Substitutions in an antibody Fv directed at Cphy_2398

The target, UPF0102 protein Cphy_2398 from Lachnoclostridium phytofermentans: MNKKVEGLTKETEAANYLSEQGYQILARNYRCRLGEIDIVARENGYLVFVEVKYRTNVEKGFPEEAITIQKQRRITNTAKYYLLVNRLPESTPCRFDVVVMLKEEIRLIKNAFDAYGS

The starting Fv: VH: QVQLVQSGAEVKKPGSSVKVSCKASGGTISNYAINWVRQAPGQGLEWMGGINNLYDNTNYAQKFQGRVTITADKSTSTAYMELSSLRSEDTAVYYCAREDNQNPDLLHAMDVWGQGTTVTVSS VL: QSVLTQPPSASGTPGQRVTISCSGSSSNIGYFGANWYQQLPGTAPKLLIYDNDKRPSGVPDRFSGSKSGTSASLAISGLQSEDEADYYCAALDYKSRETVFGGGIKLTVL

Structure prediction before any mutation:
């Protein structure tokens, strides 16, 4: 299975995992001119923007902080766009989570990073 | 094929309130926004506000803030707009219109419109 | 006063191409683009163009839209008598969080 097809399968696994954790999935593969967000969900009163990280073989430890500042900025800008498009106020409780998948292990990191520029 | 069916025409006195209903048939409103747009005789379209049923979030045009209340009942697929403290200049046709904010290929288009409800405010 | 500016009227003869303009700002058309609605006499508005240049199912390809900077245009080629209607541009404005409309343009087919 090539990496692109495997990545789509892993995003589905991540969405299913999040649903089992009590997340309500609102959107998958959200894209706009500013960037993309893998999963948008609602959980515990938050609008949650989720990045899915997938690794097949990482020998140098777990990649919890593999999301670059440039990627964090793109996700933040895309989240702000999502709020505007849905007419949600800037005060909307938001959170950025990461789902890390390494082989058969799934780890959920709530509040993985703060909004860039806020 | 989704249709939006609105309640019938109303004649109201100044100072009273009107509540217009908008029922979706052939579909649901649960994952859509319902907007309210009015048109006074011989005038253009004016956005009054809307409700995003996915997020249960309401937004009102500044002009109508404090006089308009927009609600929805997802179980009956019906949205409501109530305008209070009516004046003669509120005489207009009131439309509801559906907006699909979930589809990233659609950007805030009102793709389905109700037939309109005429509200006449006279003494 | 409408937030989006349209001329009040336009005219053409059958078979002509007519272009209808709409001026906005960086917080509306410039940021989100524009939609267009057709309103035939005595009827509800109908979505004609979305996302600047896209047509819903059932809208003839003689209707086309475009955007340049903060302005939008609607073009109607092969003008027909049934195209006589009011045309409204619309956009989301992120500063007000409102949908804003142009004042409408009455198209007359002579």
């Amino acid at each position: 299975m090539n990496k692109k097809v495997e990545g789509l399968t892993k995003e589905t696994e991540a969405a299913n995992y999040l649903s089992e954790q009590g997340y309500q999935i609102l959107a998958r593969n959200y894209r706009c001119r500013l960037g993309e967000i893998d999963i948008v969900a609602r959980e515990n009163g938050y609008l949650v923007f989720v990045e899915v990280k997938y690794r097949t073989n990482v020998e140098k430890g777990f990649p919890e902080e593999a999301i670059t500042i440039q990627k964090q900025r793109r996700i933040t800008n895309t989240a702000k766009y999502y709020l505007l498009v849905n007419r949600l106020p800037e005060s909307t409780p938001c959170r950025f989570d990461v789902v890390v998948m390494l082989k058969e292990e799934i780890r959920l990191i709530k509040n993985a990073f703060d909004a860039y520029g806020s | 094929q989704v249709q939006l069916v609105q309640s019938g025409a109303e004649v109201k006195k100044p100072g009273s309130s009107v509540k217009v209903s908008c029922k979706a048939s052939g579909g649901t409103i649960s994952n859509y926004a319902i907007n309210w747009v009015r048109q006074a005789p011989g005038q253009g379209l004016e956005w009054m506000g809307g409700i995003n049923n996915l997020y249960d979030n309401t937004n009102y045009a500044q002009k109508f803030q404090g006089r308009v209340t927009i609600t929805a009942d997802k179980s009956t697929s019906t949205a409501y707009m109530e305008l209070s403290s009516l004046r003669s200049e509120d005489t207009a046709v009131y439309y509801c219109a559906r907006e699909d904010n979930q589809n990233p290929d659609l950007l805030h288009a009102m793709d389905v419109w109700g037939q309109g409800t005429t509200v006449t405010v006279s003494s | 006063q409408s937030v989006l500016t349209q001329p009040p009227s336009a005219s053409g003869t059958p078979g002509q191409r007519v272009t209808i303009s709409c001026s906005g700002s960086s917080s509306n058309i410039g940021y989100f683009g524009a939609n267009w609605y057709q309103q035939l006499p005595g009827t509800a508005p109908k979505l004609l163009i979305y996302d600047n240049d896209k047509r819903p199912s059932g809208v003839p390809d003689r209707f086309s839209g475009s955007k340049s900077g903060t302005s939008a245009s609607l073009a109607i080629s092969g003008l027909q008598s049934e195209d006589e209607a009011d045309y409204y541009c619309a956009a989301l404005d992120y500063k007000s969080r409102e949908t804003v409309f142009g004042g409408g343009i009455k198209l007359t087919v002579l």

Numbering runs sequentially along each chain and follows no antibody scheme. Binder residues are prefixed VH or VL, and unprefixed residues belong to the target. Every structure and outcome here is a computed prediction, with no binding measured.

The site centres on a target helix bearing Y81, Y82, L84, V85 and N86, and on the following loop, R87 to E90. At the start, CDR-H2 lies against L26, R42, Y82, N86 and L88, while CDR-L1 covers R33, Y81, L84 and V85. R87 reaches between the antibody chains, forming a salt bridge with VH E99 and a hydrogen bond with VL T99. Each mutant is built on, and compared with, the best design so far, called the incumbent.

1. VH L54, in CDR-H2, rests against L26 and hydrogen-bonds through its backbone to R42. Is the target predicted to be bound less tightly after VH L54Q? Result: No, about equally tightly in the model, so leucine stays. Glutamine still lies against L26 and bonds to its backbone, while the bond to R42 goes. One polar contact may simply compensate for the other.

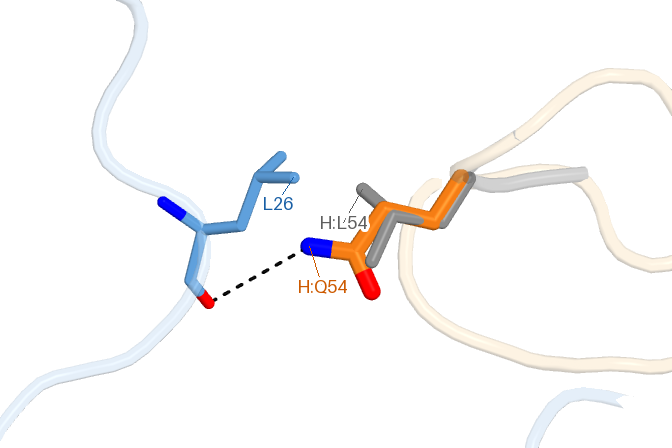
VH L54Q beside target L26, with the old side chain gray, the new one orange and the target blue. These views use one predicted model apiece and draw its polar contacts as dashes; the description keeps to bonds found in a majority of the models.

2. VH Y55, in CDR-H2, sits among L26, Y82, N86 and L88 and hydrogen-bonds to Y82. Is the VH Y55F mutant a poorer predicted binder than the incumbent? Result: No, it is predicted to be a better binder, and it becomes the incumbent. Phenylalanine gives up the hydrogen bond, keeps those neighbours and also reaches L47. Elsewhere, VH N57 gains a bond to the N86 backbone, and CDR-H3 picks up Y30 and Y81. This leucine-rich patch probably suits a ring with no hydroxyl to bury.

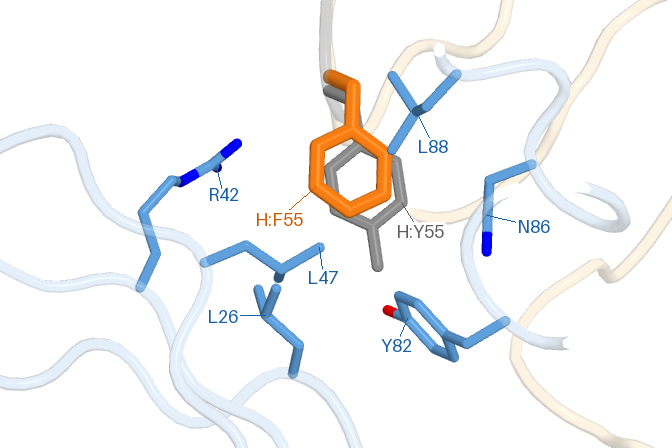
VH Y55F among target L26, R42, L47, Y82, N86 and L88.

3. VH L54 contacts L26 and R42, while VH N59 lies against R87 and VL T99, in CDR-L3, hydrogen-bonds to it. Statement: VH L54E/N59D with VL T99R would impair predicted recognition of the target. True? Result: True, recognition is predicted to suffer, and the mutant is dropped. VH D59 forms a salt bridge with R87, but VL R99 puts a positive charge near that same arginine, and VH E54 only grazes L26. The binder shifts, and VH F55 loses L47 and Y82. Charge repulsion and lost nonpolar contact are plausible causes, though neither is isolated.

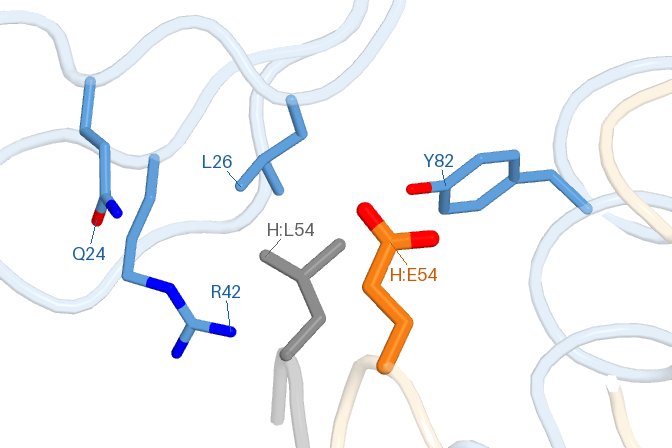
VH L54E with target Q24, L26, R42 and Y82.

4. VH F55 occupies the leucine-rich patch, VH N59 touches R87, and VH N101, in CDR-H3, touches V85. Suppose VH F55W/N59Q/N101S were introduced. What would happen to binding? Result: It is predicted to weaken, so the incumbent stands. Tryptophan keeps the leucines and adds R42 but loses Y82 and N86. VH Q59 still meets R87, and VH S101 adds a hydrogen bond to N86. The larger ring may fit less well, although its companions could share the blame.

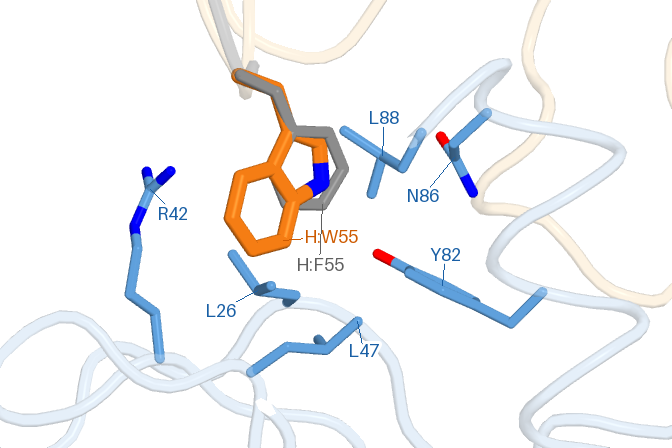
VH F55W among target L26, R42, L47, Y82, N86 and L88.

5. VH N101 leans on V85 in the target helix. Would VH N101G make the binder better? Result: Probably not; predicted binding looks unchanged, and glycine is not kept. It merely brushes Y30, Y82, V85 and N86, while VH L107 and VL L92 come into contact with V85. The asparagine side chain seems dispensable, perhaps because other residues can cover that valine.

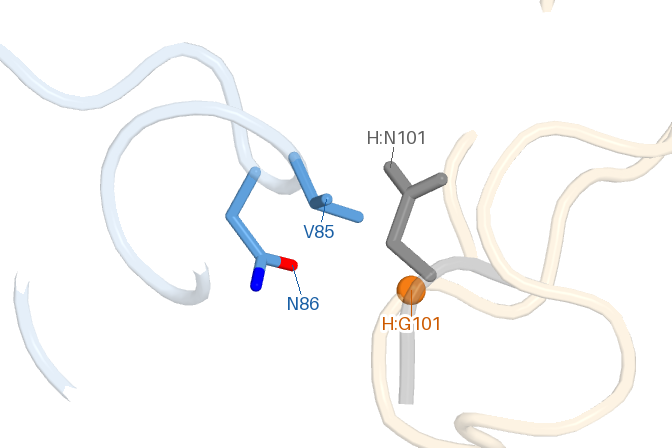
VH N101G beside target V85 and N86.

6. VH P104, in CDR-H3, lies against Y30 and R31. Does VH P104I weaken the modelled interaction? Result: No, the modelled interaction is essentially unaffected, and proline remains. Isoleucine meets N29 and bonds through its backbone to R31. VH L106 gains R31 and C32, and VH H108 gains Y30, but VH L107 leaves Y81. The loop appears to exchange one set of contacts for another of similar worth.

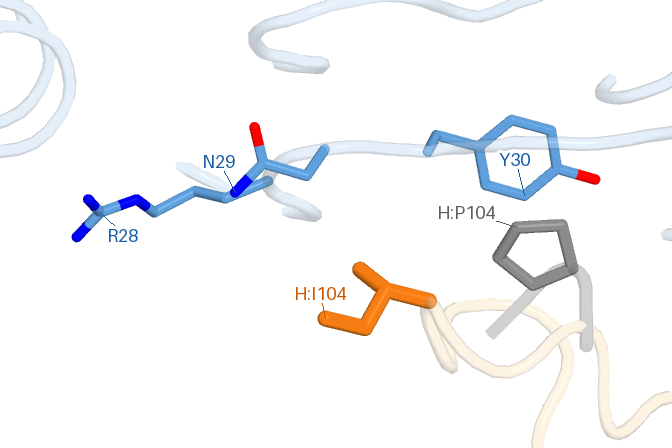
VH P104I near target R28, N29 and Y30, with the old binder laid onto the new pose.

7. VH F55 touches L26, L47, Y82, N86 and L88, and VH N59 flanks R87. Is the target expected to be bound less tightly after VH F55I/N59D? Result: Yes, less tightly by prediction, and the pair is discarded. Isoleucine bonds through its backbone to R42 but misses L47 and Y82. VH D59 touches R87 without a salt bridge, and VH N57 loses its bonds to the target backbone. A short, branched side chain may underfill the patch, but the aspartate cannot be ruled out as a cause.

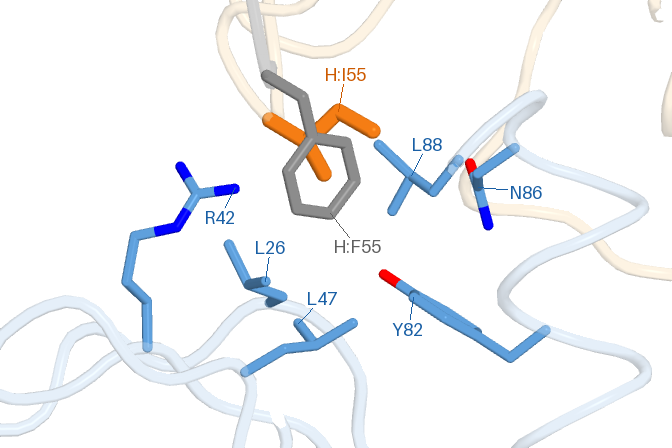
VH F55I among target L26, R42, L47, Y82, N86 and L88.

8. VH F55 shares Y82 and N86 with VH Q102 of CDR-H3, which hydrogen-bonds to both. Is the VH F55W/Q102H mutant a poorer predicted binder than the incumbent? Result: Yes, it is computed to be poorer and is set aside. Tryptophan now keeps all of phenylalanine's neighbours, adds R42 and bonds to Y82. Histidine, however, loses glutamine's bonds and only skims L26. That loss may matter, as may the bulkier ring, since VH L54 and VH N57 also lose bonds to R42 and N86 respectively.

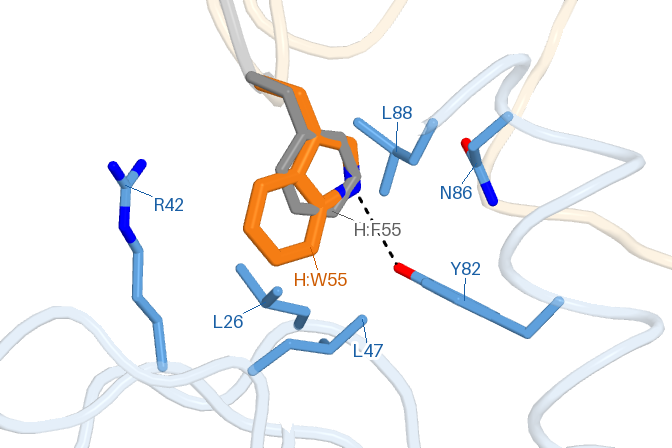
VH F55W with target L26, R42, L47, Y82, N86 and L88.

9. VL E98, in CDR-L3, has only marginal contact with R87. Statement: VL E98D would impair predicted recognition. True? Result: Not true; predicted recognition stays steady, and the incumbent is retained. Aspartate is just as peripheral. R87 gains hydrogen bonds from VH N35 and VL R97 but loses contact with VH W47. Shortening a scarcely engaged side chain while keeping its charge probably matters little.

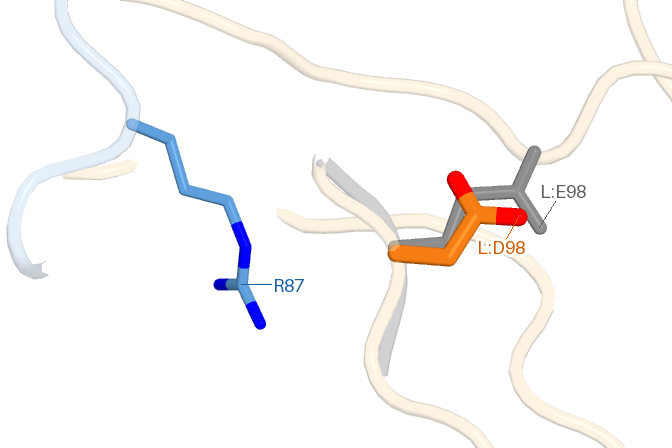
VL E98D near target R87.

10. VH N52, in CDR-H2, hydrogen-bonds to N86. Suppose VH N52L were introduced. What would happen to binding? Result: It is expected to weaken, so asparagine stays. Leucine touches N86, but its side chain cannot hydrogen-bond. VH N57 also loses its bond to the N86 backbone, and VH F55 parts from Y82. As a lone substitution, this suggests that N86 needs a polar partner here.

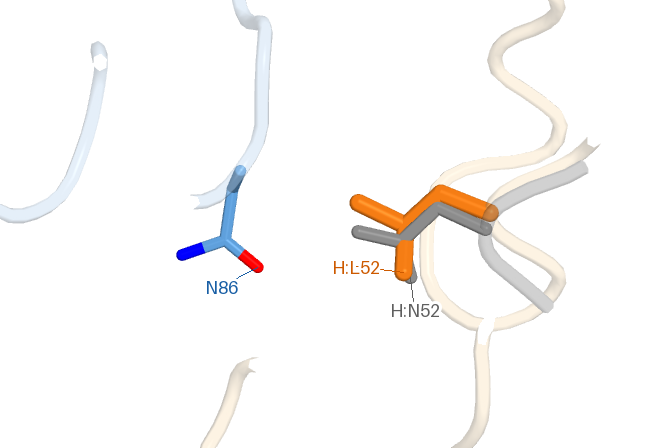
VH N52L beside target N86.

11. VL Y31, in CDR-L1, covers Y81 and L84 and bonds through its backbone to R33. VL R97, in CDR-L3, touches P89 and bonds through its backbone to R87. Would VL Y31K/R97K make the binder better? Result: Probably not; the prediction looks worse, and neither lysine is kept. VL K31 has no lasting contact with the target. VL K97 trades its old contacts for a salt bridge to E90, and the bridge from VH E99 to R87 disappears. Losing aromatic cover of the helix is a likely cost, though either substitution could be responsible.

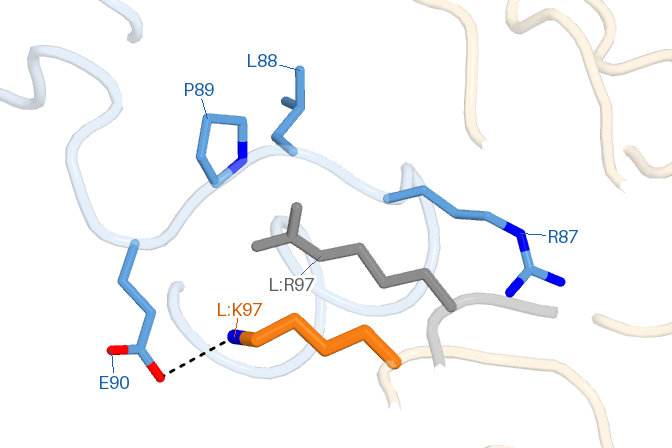
VL R97K along target R87, L88, P89 and E90.

12. VH H108, in CDR-H3, touches V85, whereas VL K95, in CDR-L3, makes no consistent contact. Does VH H108Q with VL K95I weaken the modelled interaction? Result: No, it is essentially unaffected in the model, and the incumbent holds. VH Q108 hardly reaches V85, and VL I95 stays clear of the target. VH L107 takes up contact with V85, which may compensate. The VH E99 salt bridge to R87 is lost here too, without evident net cost.

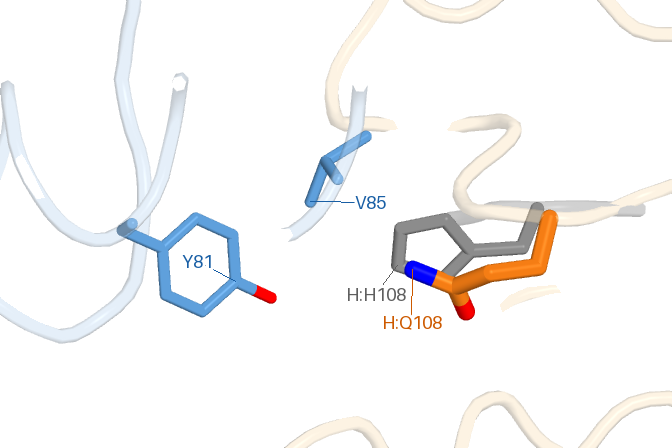
VH H108Q near target Y81 and V85.

13. Within CDR-H3, VH N101 meets V85 and VH L107 meets Y81. Is the target predicted to be bound less tightly after VH N101P/L107K? Result: No, slightly more tightly in the model, and this mutant becomes the incumbent. Proline rests against N86, lysine spans Y81 and V85, and VL L92 gains V85 as VH H108 leaves it. Proline may stiffen the loop while lysine's hydrocarbon stem covers the helix, but their contributions cannot be separated.

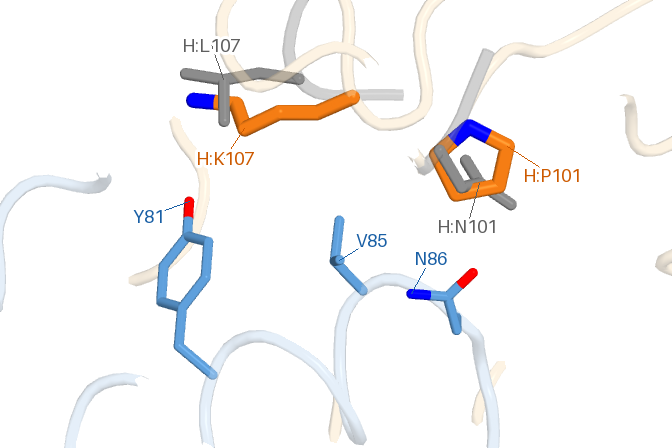
VH N101P/L107K with target Y81, V85 and N86.

14. VH N57, in CDR-H2, touches L88 and bonds to the backbone of N86 and R87. Neither VH H108 nor VL S96, in CDR-L3, steadily touches the target. Is the mutant combining VH N57I/H108T with VL S96T a poorer predicted binder than the incumbent? Result: No, it is predicted to be slightly better, and all three substitutions are carried forward. Isoleucine gives up those bonds and lies across L88 and P89. VH T108 only grazes V85, VL T96 remains unengaged, and VH K107 now hydrogen-bonds to Y81. Nonpolar contact with the target loop may explain the gain, though no substitution is tested alone.

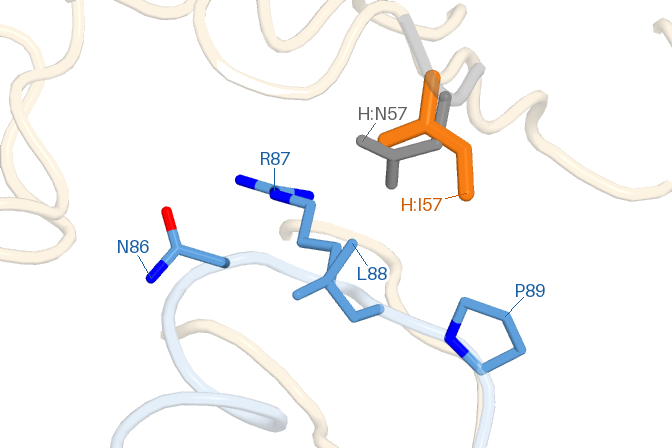
VH N57I beside target N86, R87, L88 and P89.

15. VH I57 covers L88 and P89, and VL Y31 contacts R33, Y81 and L84. Statement: VH I57R with VL Y31W would impair predicted recognition. True? Result: Not true; computed recognition stays steady, and the pair is not adopted. Arginine still covers L88 and P89, probably with its hydrocarbon stem. Tryptophan keeps L84 and the backbone bond to R33, and lies against R33 and L34 in place of Y81. Both seem able to do much the same job as the residues they replace.

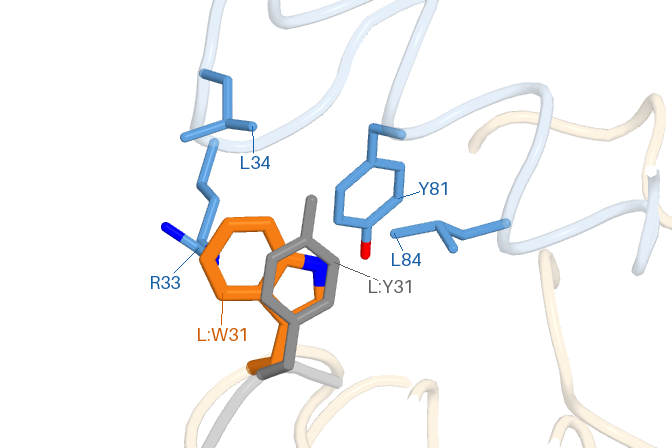
VL Y31W with target R33, L34, Y81 and L84.

16. VH N35, in CDR-H1, is only just within reach of R87. Suppose VH N35D were introduced. What would happen to binding? Result: Little change is predicted, and the incumbent stays. Aspartate remains at the fringe of R87 and forms no salt bridge, while CDR-H3 gains some contacts and loses others. An opposite charge probably needs better placement to help.

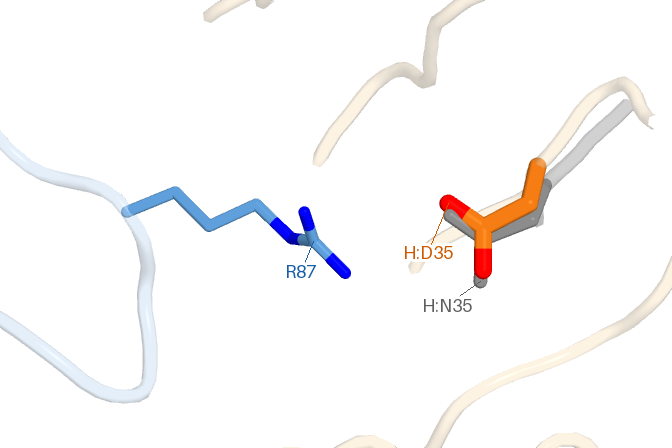
VH N35D near target R87.

The best design overall is mutant 14, which carries VH Y55F/N57I/N101P/L107K/H108T and VL S96T. It is predicted to be a far better binder than the starting Fv, and its interface is modelled with confidence.

Its sequence: VH: QVQLVQSGAEVKKPGSSVKVSCKASGGTISNYAINWVRQAPGQGLEWMGGINNLFDITNYAQKFQGRVTITADKSTSTAYMELSSLRSEDTAVYYCAREDPQNPDLKTAMDVWGQGTTVTVSS VL: QSVLTQPPSASGTPGQRVTISCSGSSSNIGYFGANWYQQLPGTAPKLLIYDNDKRPSGVPDRFSGSKSGTSASLAISGLQSEDEADYYCAALDYKTRETVFGGGIKLTVL

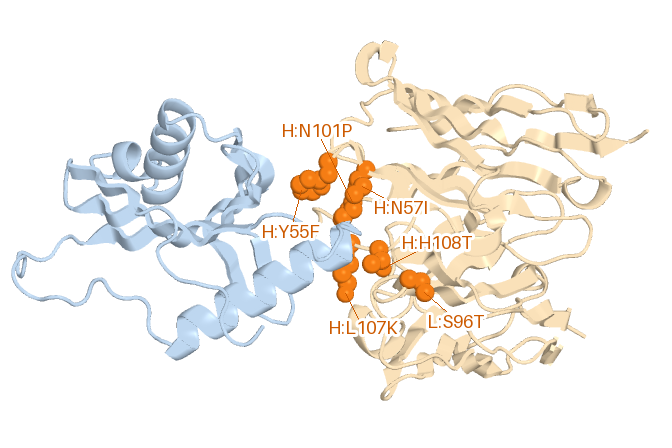
The whole final complex, with the target pale blue, the binder pale orange and the side chains that differ from the start as orange spheres.

For this target, the predictions favor nonpolar cover of its leucines alongside polar partners for N86. The clearest preferences, each from a lone substitution, are phenylalanine over tyrosine at VH 55, against L26, L47, Y82 and L88, and asparagine over leucine at VH 52, facing N86. Combined substitutions give more tentative support to glutamine at VH 102 for Y82 and N86, an aromatic ring at VL 31 against L84, and a side chain with ample hydrocarbon at VH 57 over L88 and P89. The same holds for proline at VH 101 with lysine at VH 107 along the helix. In the final model, VL F32 and VL Y94 also cover the helix, and VH E99, VL L92, VL R97 and VL T99 surround R87, though none is varied alone.

The predictions disfavor removing the polar partners of N86. They also disfavor combinations that put tryptophan or isoleucine at VH 55, replace VH N59, place a positive charge at VL 99 beside R87, or put lysines at VL 31 and VL 97. A new salt bridge is no assurance of better predicted binding, since several mutants gain one and still fare worse.